# Side-chain replacements in a minibinder against an HxlR family regulator

The target is an HxlR family transcriptional regulator from Micromonospora.

Target sequence: MHYRLSSVQACSLARALDVIGDRWTLLIVRDALQGTTRFDGFLRSLGISRNILTDRLNTLIGVGVLDRVPYQDRPTRHEYHLTDRGRELLPVVLAVTQWGDRHLAARQQPEQRVGRRPGPDARSRWRPRATSS

Starting minibinder: MSEEEREDEEIKRIVELLKLAAQVYPEVEEVAEVAEEYPEFARENLDLLREYMRFIFNPSREALLEELLERVEEFLRRKGQ

This is the structural model for those sequences.
Amino acid sequence: MHYRLSSVQACSLARALDVIGDRWTLLIVRDALQGTTRFDGFLRSLGISRNILTDRLNTLIGVGVLDRVPYQDRPTRHEYHLTDRGRELLPVVLAVTQWGDRHLAARQQPEQRVGRRPGPDARSRWRPRATSS
Amino acid sequence: MSEEEREDEEIKRIVELLKLAAQVYPEVEEVAEVAEEYPEFARENLDLLREYMRFIFNPSREALLEELLERVEEFLRRKGQ
């Protein structure tokens, strides 16, 4: 039996972290908010293993964040669509992004014209520049 | 479903997402309110609204928001005429 954080922490944050507290789930939600609906789309974007992606998508379906919807009959293929509950994670992802932007970023190269993030940026010797004055 | 109906459903979805984003980015609230109240604003600026949502997790969202706020100001000026 998996040990749930919420079974020893009587708070809503602990309950939320049982769903979204791993390294991949909020990135999956981010991609879904940006229009990714297909399994291979998530794989290409995240570089996540198939087994981990399957597990996280099943968890998100089980808590009502995503719906799995067939879009093709032969062979049967599915899309993963955010529910209303799932879209309410947008401010959560934004708050985490904002904190990361303010406190953890080495400045990235100027954004390119692609619709999703480019592949991993080169990990060069980059130091944050403090604003003078 | 007609293209106009698809666009109307898309605009409704974008407005819902903008209201959610306003919980973190308060200036977005005005864009969401004008787009909801005035469908013609949303239609005139649908490409920019799409672009904002496309880049919302990136710092470039700030320049896009500034542009949206300018479009709101221009639109409201025309309506108050």

Both the structures and the effects on binding are computational predictions, not experimental measurements.

1. The first variant changes binder arginine 54 to alanine in helix 3, where the backbone hydrogen-bonds to target Gln34. It scores level with the start, which remains the working design. The binder shifts but keeps that bond, presumably because it needs no particular side chain.

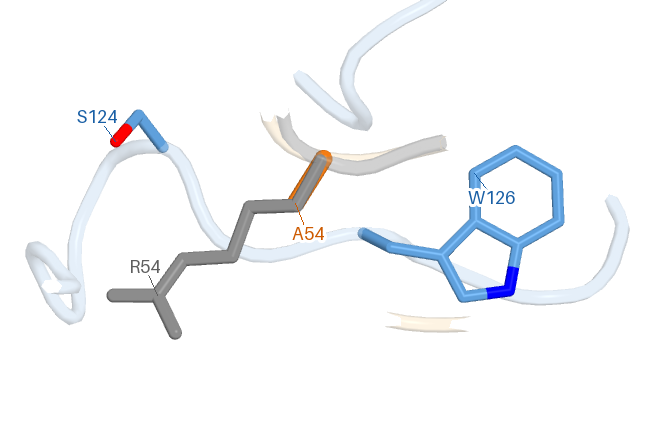
Arginine 54 to alanine, with the old side chain gray, the new one orange, and target Ser124 and Trp126 blue. Dashes in these pictures mark polar contacts in a single prediction; the description keeps to bonds found in a majority of the models.

2. In binder helix 4, glutamate 73 to aspartate shortens a side chain with no lasting target contact. Predicted binding is essentially unchanged, so Glu73 stays. Asp73 forms a salt bridge with target Arg129, apparently for little net gain.

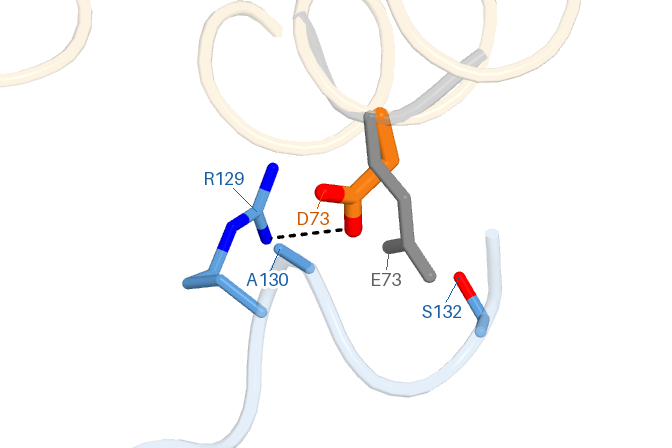
Glutamate 73 to aspartate, with target Arg129, Ala130 and Ser132.

3. Tyrosine 25 to glutamate replaces a binder loop residue lying against target Leu94 and Gln98. This variant is expected to be a stronger binder and becomes the working design. Glu25 and the backbone of binder Val24 both hydrogen-bond to target Gln98, whose amide may prefer polar partners to a ring. As the binder resettles, its Arg61 replaces its Ile56 against target Leu94, and its Val24 leaves target Ala95.

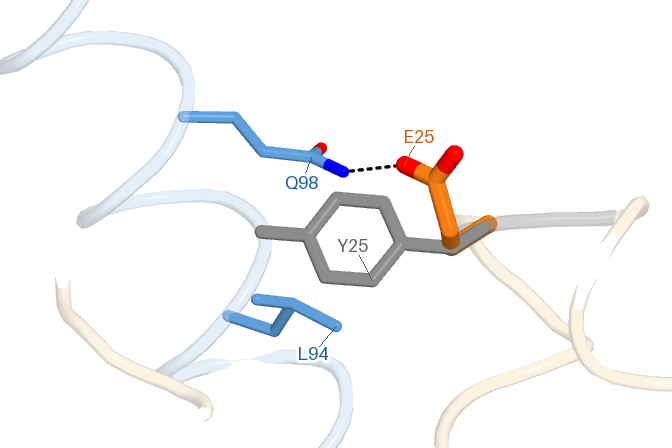
Tyrosine 25 to glutamate, with target Leu94 and Gln98.

4. Next come alanine 21 to glutamate, glutamate 25 to aspartate and glutamate 51 to arginine. Binder Ala21, in helix 1, grazes target Leu90 and Leu94, Glu25 bonds to target Gln98, and Glu51 has no regular partner. The combination scores far below the working design. Glu21 presses against both leucines, Asp25 loses its bond, and binder Val24 and Arg61 lose their bonds to target Gln98 and Asp101. Charge against a hydrophobic patch and a shorter reach at 25 could both contribute.

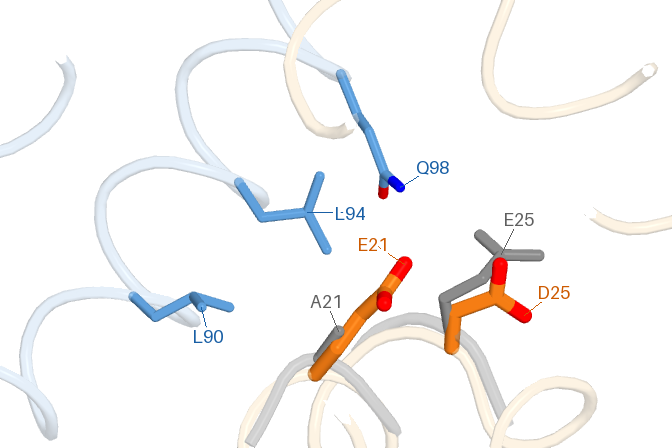
Alanine 21 to glutamate and glutamate 25 to aspartate, with target Leu90, Leu94 and Gln98.

5. This variant combines leucine 20 to lysine, glutamate 44 to arginine and aspartate 47 to glutamate. Binder Leu20, in helix 1, rests on target Arg87, Glu88 and Leu90, while the two helix 3 acids make no consistent contact. The set is predicted to weaken binding greatly, and the binder cannot be placed reliably. Losing the leucine's nonpolar packing may hurt, but the three replacements cannot be separated here.

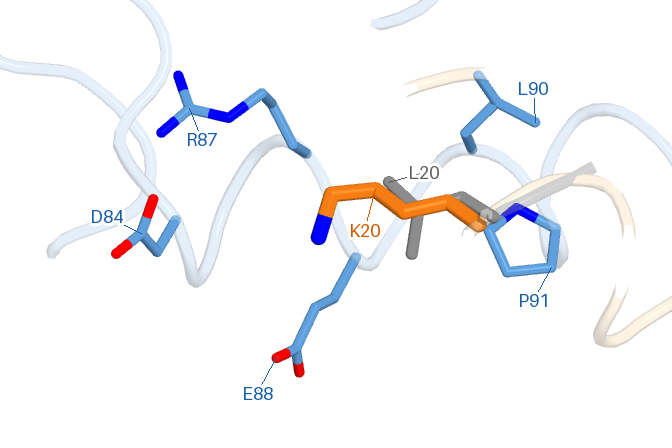
Leucine 20 to lysine, with target Arg87, Glu88, Leu90 and Pro91.

6. Arginine 54 to leucine, phenylalanine 57 to tyrosine and proline 59 to asparagine span the junction of binder helices 3 and 4. Arg54 bonds through its backbone to target Gln34, Phe57 nestles among target Arg30, Leu33, Gln34, Val93 and Leu94, and Pro59 meets target Asp101. A much weaker binder is expected. No dependable complex emerges; a hydroxyl may fit poorly in that largely nonpolar pocket, though either other replacement could matter.

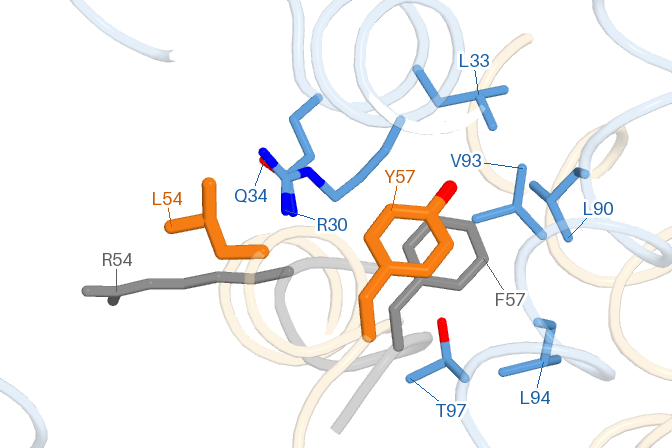
Phenylalanine 57 to tyrosine and arginine 54 to leucine, with target Arg30, Leu33, Gln34, Val93 and Leu94.

7. Proline 59 to glutamate alters the start of binder helix 4, against target Asp101. The variant scores about the same and is not kept. Glu59 only brushes the aspartate, as might be expected of two acids, and the proline ring seems dispensable.

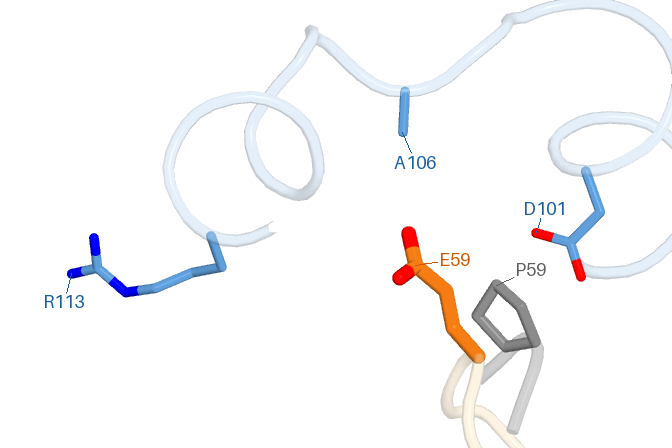
Proline 59 to glutamate, with target Asp101, Ala106 and Arg113.

8. Leucine 17 to glutamate comes with arginine 54 to alanine and proline 59 to leucine. Binder Leu17, in helix 1, lies on target Arg87 and Leu90; the other two contact target Gln34 and Asp101. Together they are predicted to strengthen binding, and all three are carried forward. Glu17 forms a salt bridge with target Arg87 while still touching Leu90, Ala54 and Leu59 preserve the old contacts, and binder Ile56 returns to target Leu94. The charge pair is a plausible cause, but no variant isolates it.

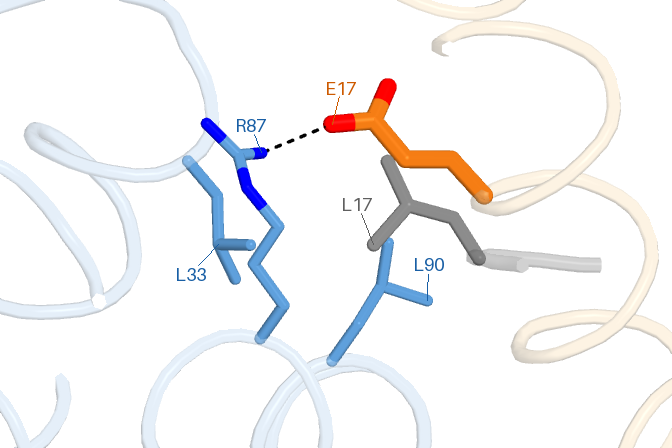
Leucine 17 to glutamate, with target Leu33, Arg87 and Leu90.

9. Glutamate 44 to arginine now appears alone, at a binder helix 3 position with no steady partner on the target. It scores far below the working design and yields no trustworthy binding mode. Contacts do not explain this, but it cautions against blaming variant 5 solely on binder Lys20.

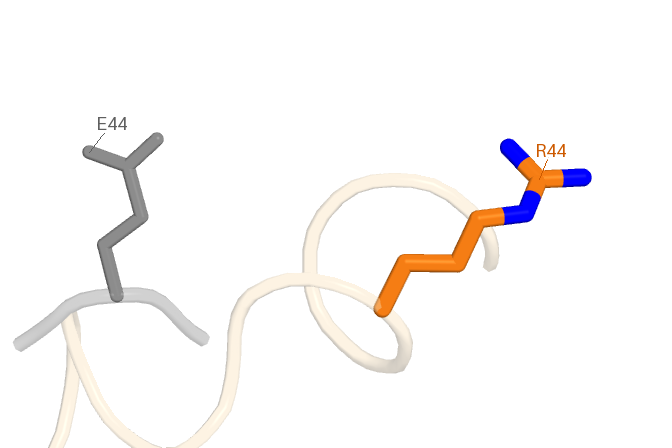
Glutamate 44 to arginine, with no target residue near enough to draw.

10. Glutamate 27 to lysine reverses a charge in binder helix 2, also without a stable target contact. The replacement is predicted to weaken binding sharply. The binder's placement becomes uncertain, for no reason evident in the contacts.

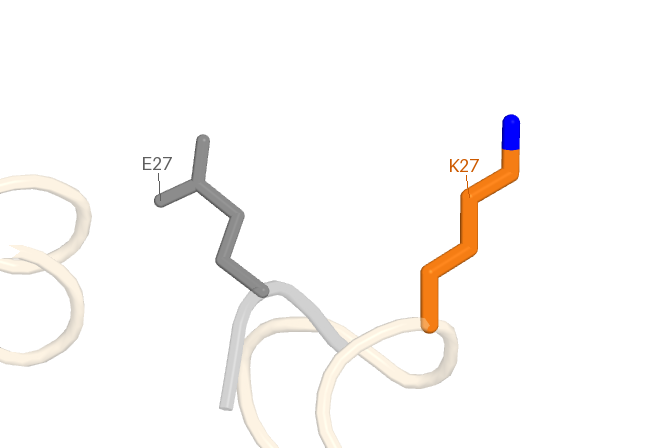
Glutamate 27 to lysine, with no target residue close by.

11. Here the binder takes arginine 13 to lysine, phenylalanine 57 to leucine and asparagine 58 to aspartate. Arg13 skims target Arg87, Phe57 occupies its pocket, and Asn58 lightly touches target Thr97 and Asp101. The result is expected to be a far weaker binder. Leu57 retains target Arg30, Val93 and Leu94 but misses Leu33 and Gln34, and binder Lys13 and Asp58 find no lasting partners. An underfilled pocket is a likely contributor, although helix 1 also loses some packing.

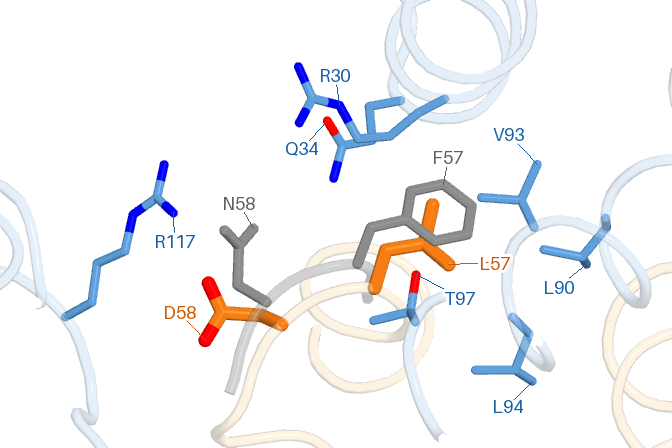
Phenylalanine 57 to leucine and asparagine 58 to aspartate, with target Arg30, Gln34, Val93, Leu94 and Thr97.

12. Phenylalanine 57 to tryptophan enlarges the binder ring held by target Leu33, Val93 and their neighbors. This variant falls far below the working design in score, with no convincing docked arrangement. The indole is probably too bulky for the pocket.

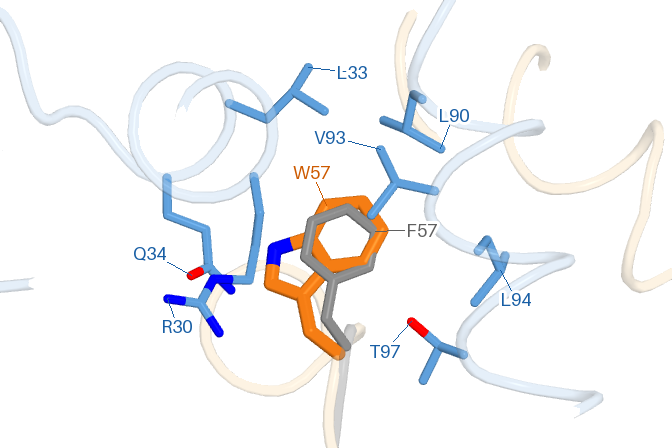
Phenylalanine 57 to tryptophan, with target Arg30, Leu33, Gln34, Val93 and Leu94.

13. Glycine 80 to serine changes the end of binder helix 4, which has no persistent target contact. Expected binding hardly moves, and Gly80 stays. Serine finds no partner either, which probably explains the indifference.

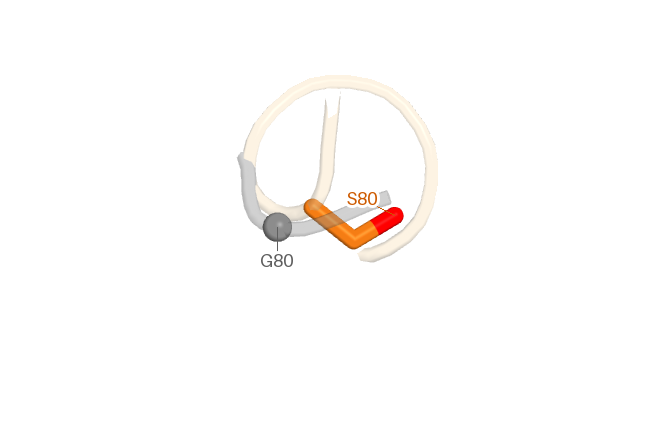
Glycine 80 to serine, with no target residue within drawing range.

14. Glutamate 27 to lysine and glutamate 37 to arginine, both off the interface in binder helix 2, accompany leucine 59 to lysine, at the position touching target Asp101. The variant scores above the working design and replaces it. Lys59 stays against the aspartate and adds a backbone hydrogen bond to target Glu111, while Lys27 and Arg37 remain unengaged. A positive charge may suit these acidic neighbors, but the credit belongs to the set. The contacts do not show why Lys27, so costly alone, is tolerated here.

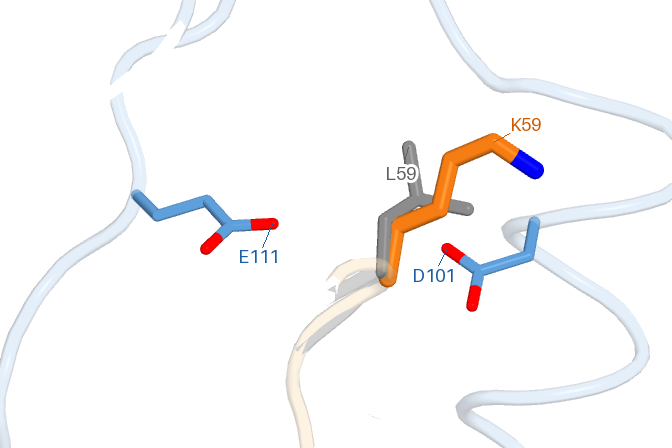
Leucine 59 to lysine, with target Asp101 and Glu111.

15. Phenylalanine 57 to lysine substitutes a flexible, charged chain for the binder ring beside target Arg30, Leu33, Gln34, Val93 and Leu94. Binding is predicted to weaken severely, and no reliable complex results. Lysine would presumably pay for burying its charge, especially beside an arginine.

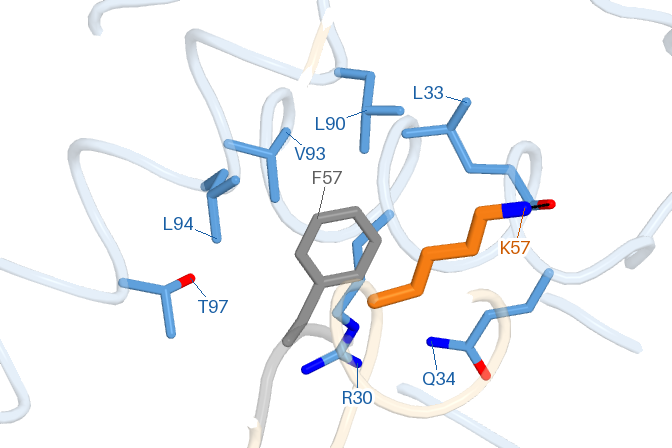
Phenylalanine 57 to lysine, with target Arg30, Leu33, Gln34, Val93 and Leu94.

16. In binder helix 3, glutamate 51 to arginine changes a residue that just reaches target Pro128. It scores on a par with the working design, which stands. Arg51 makes no sustained contact, and its lack of effect suggests that variant 4 suffered mainly from its other replacements.

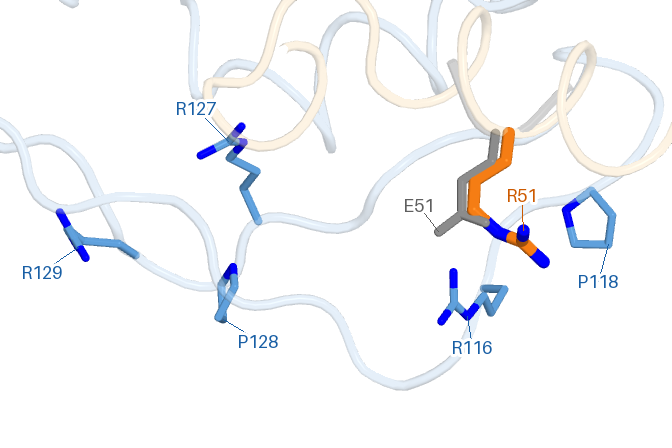
Glutamate 51 to arginine, with target Arg116, Pro128 and Arg129.

17. Valine 24 to isoleucine joins glutamate 25 to arginine and alanine 54 to glycine. Binder Val24 sits on target Pro91 and Leu94 and bonds through its backbone to Gln98. Binder Glu25 now only grazes target Leu94 and Gln98, as Ala54 does target Gln34 and Arg116. This variant is expected to be a weaker binder and is set aside. Ile24 adds target Ala95 but loses the Gln98 bond, Arg25 scarcely meets that glutamine, and Gly54 makes a backbone bond to target Gln34. The lost bond may outweigh the gains, though no single replacement can be blamed.

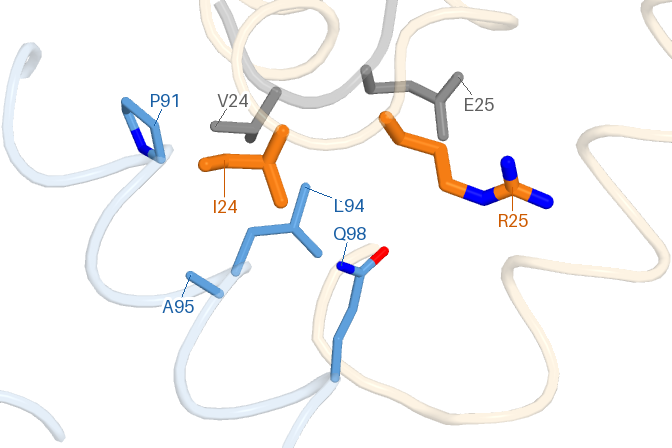
Valine 24 to isoleucine and glutamate 25 to arginine, with target Pro91, Leu94, Ala95 and Gln98.

The best design is variant 14, which is expected to be a far stronger binder than the start. It carries Glu17, Glu25, Lys27, Arg37, Ala54 and Lys59.

Final sequence: MSEEEREDEEIKRIVEELKLAAQVEPKVEEVAEVAERYPEFARENLDLLREYMAFIFNKSREALLEELLERVEEFLRRKGQ

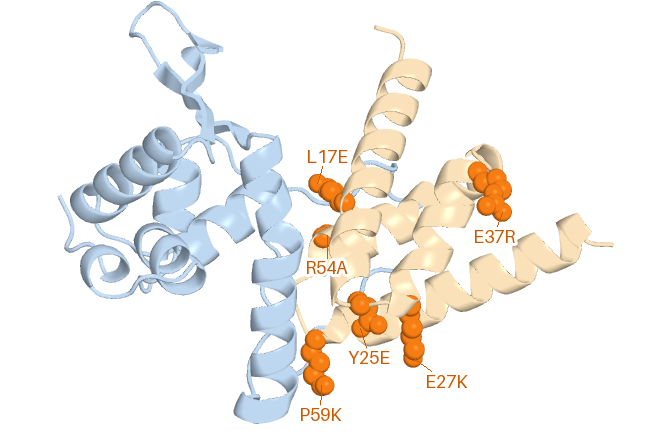
The final complex, with the target pale blue, the binder pale orange and side chains that differ from the start as orange spheres.

The predictions favor a hydrophobic center with polar partners around it. Binder position 57 prefers phenylalanine, seated among target Arg30, Leu33, Gln34, Val93 and Leu94. Nonpolar binder residues Leu20, Val24 and Ile56 cover target Leu90, Pro91 and Leu94, while binder Asp47 and Leu48 lie on target Trp126, and binder Phe55 on target Arg113.

At the edges, the models favor binder Lys59 and Arg61 beside target Asp101, hydrogen bonds from binder residues 58 to 60 to target Glu111 and Gln112, and the backbone bond from binder Val24 to target Gln98. Glutamate suits binder position 25 and, as part of a set, position 17, although the polar bonds they first make do not persist in the final model.

The predictions argue against tryptophan or lysine at binder position 57 and against arginine at 44, even though the latter lies outside the interface. They favor lysine at 27 only in combination. Tyrosine or leucine at 57 and charges at 20 or 21 are also suspect, though these appear only alongside other replacements.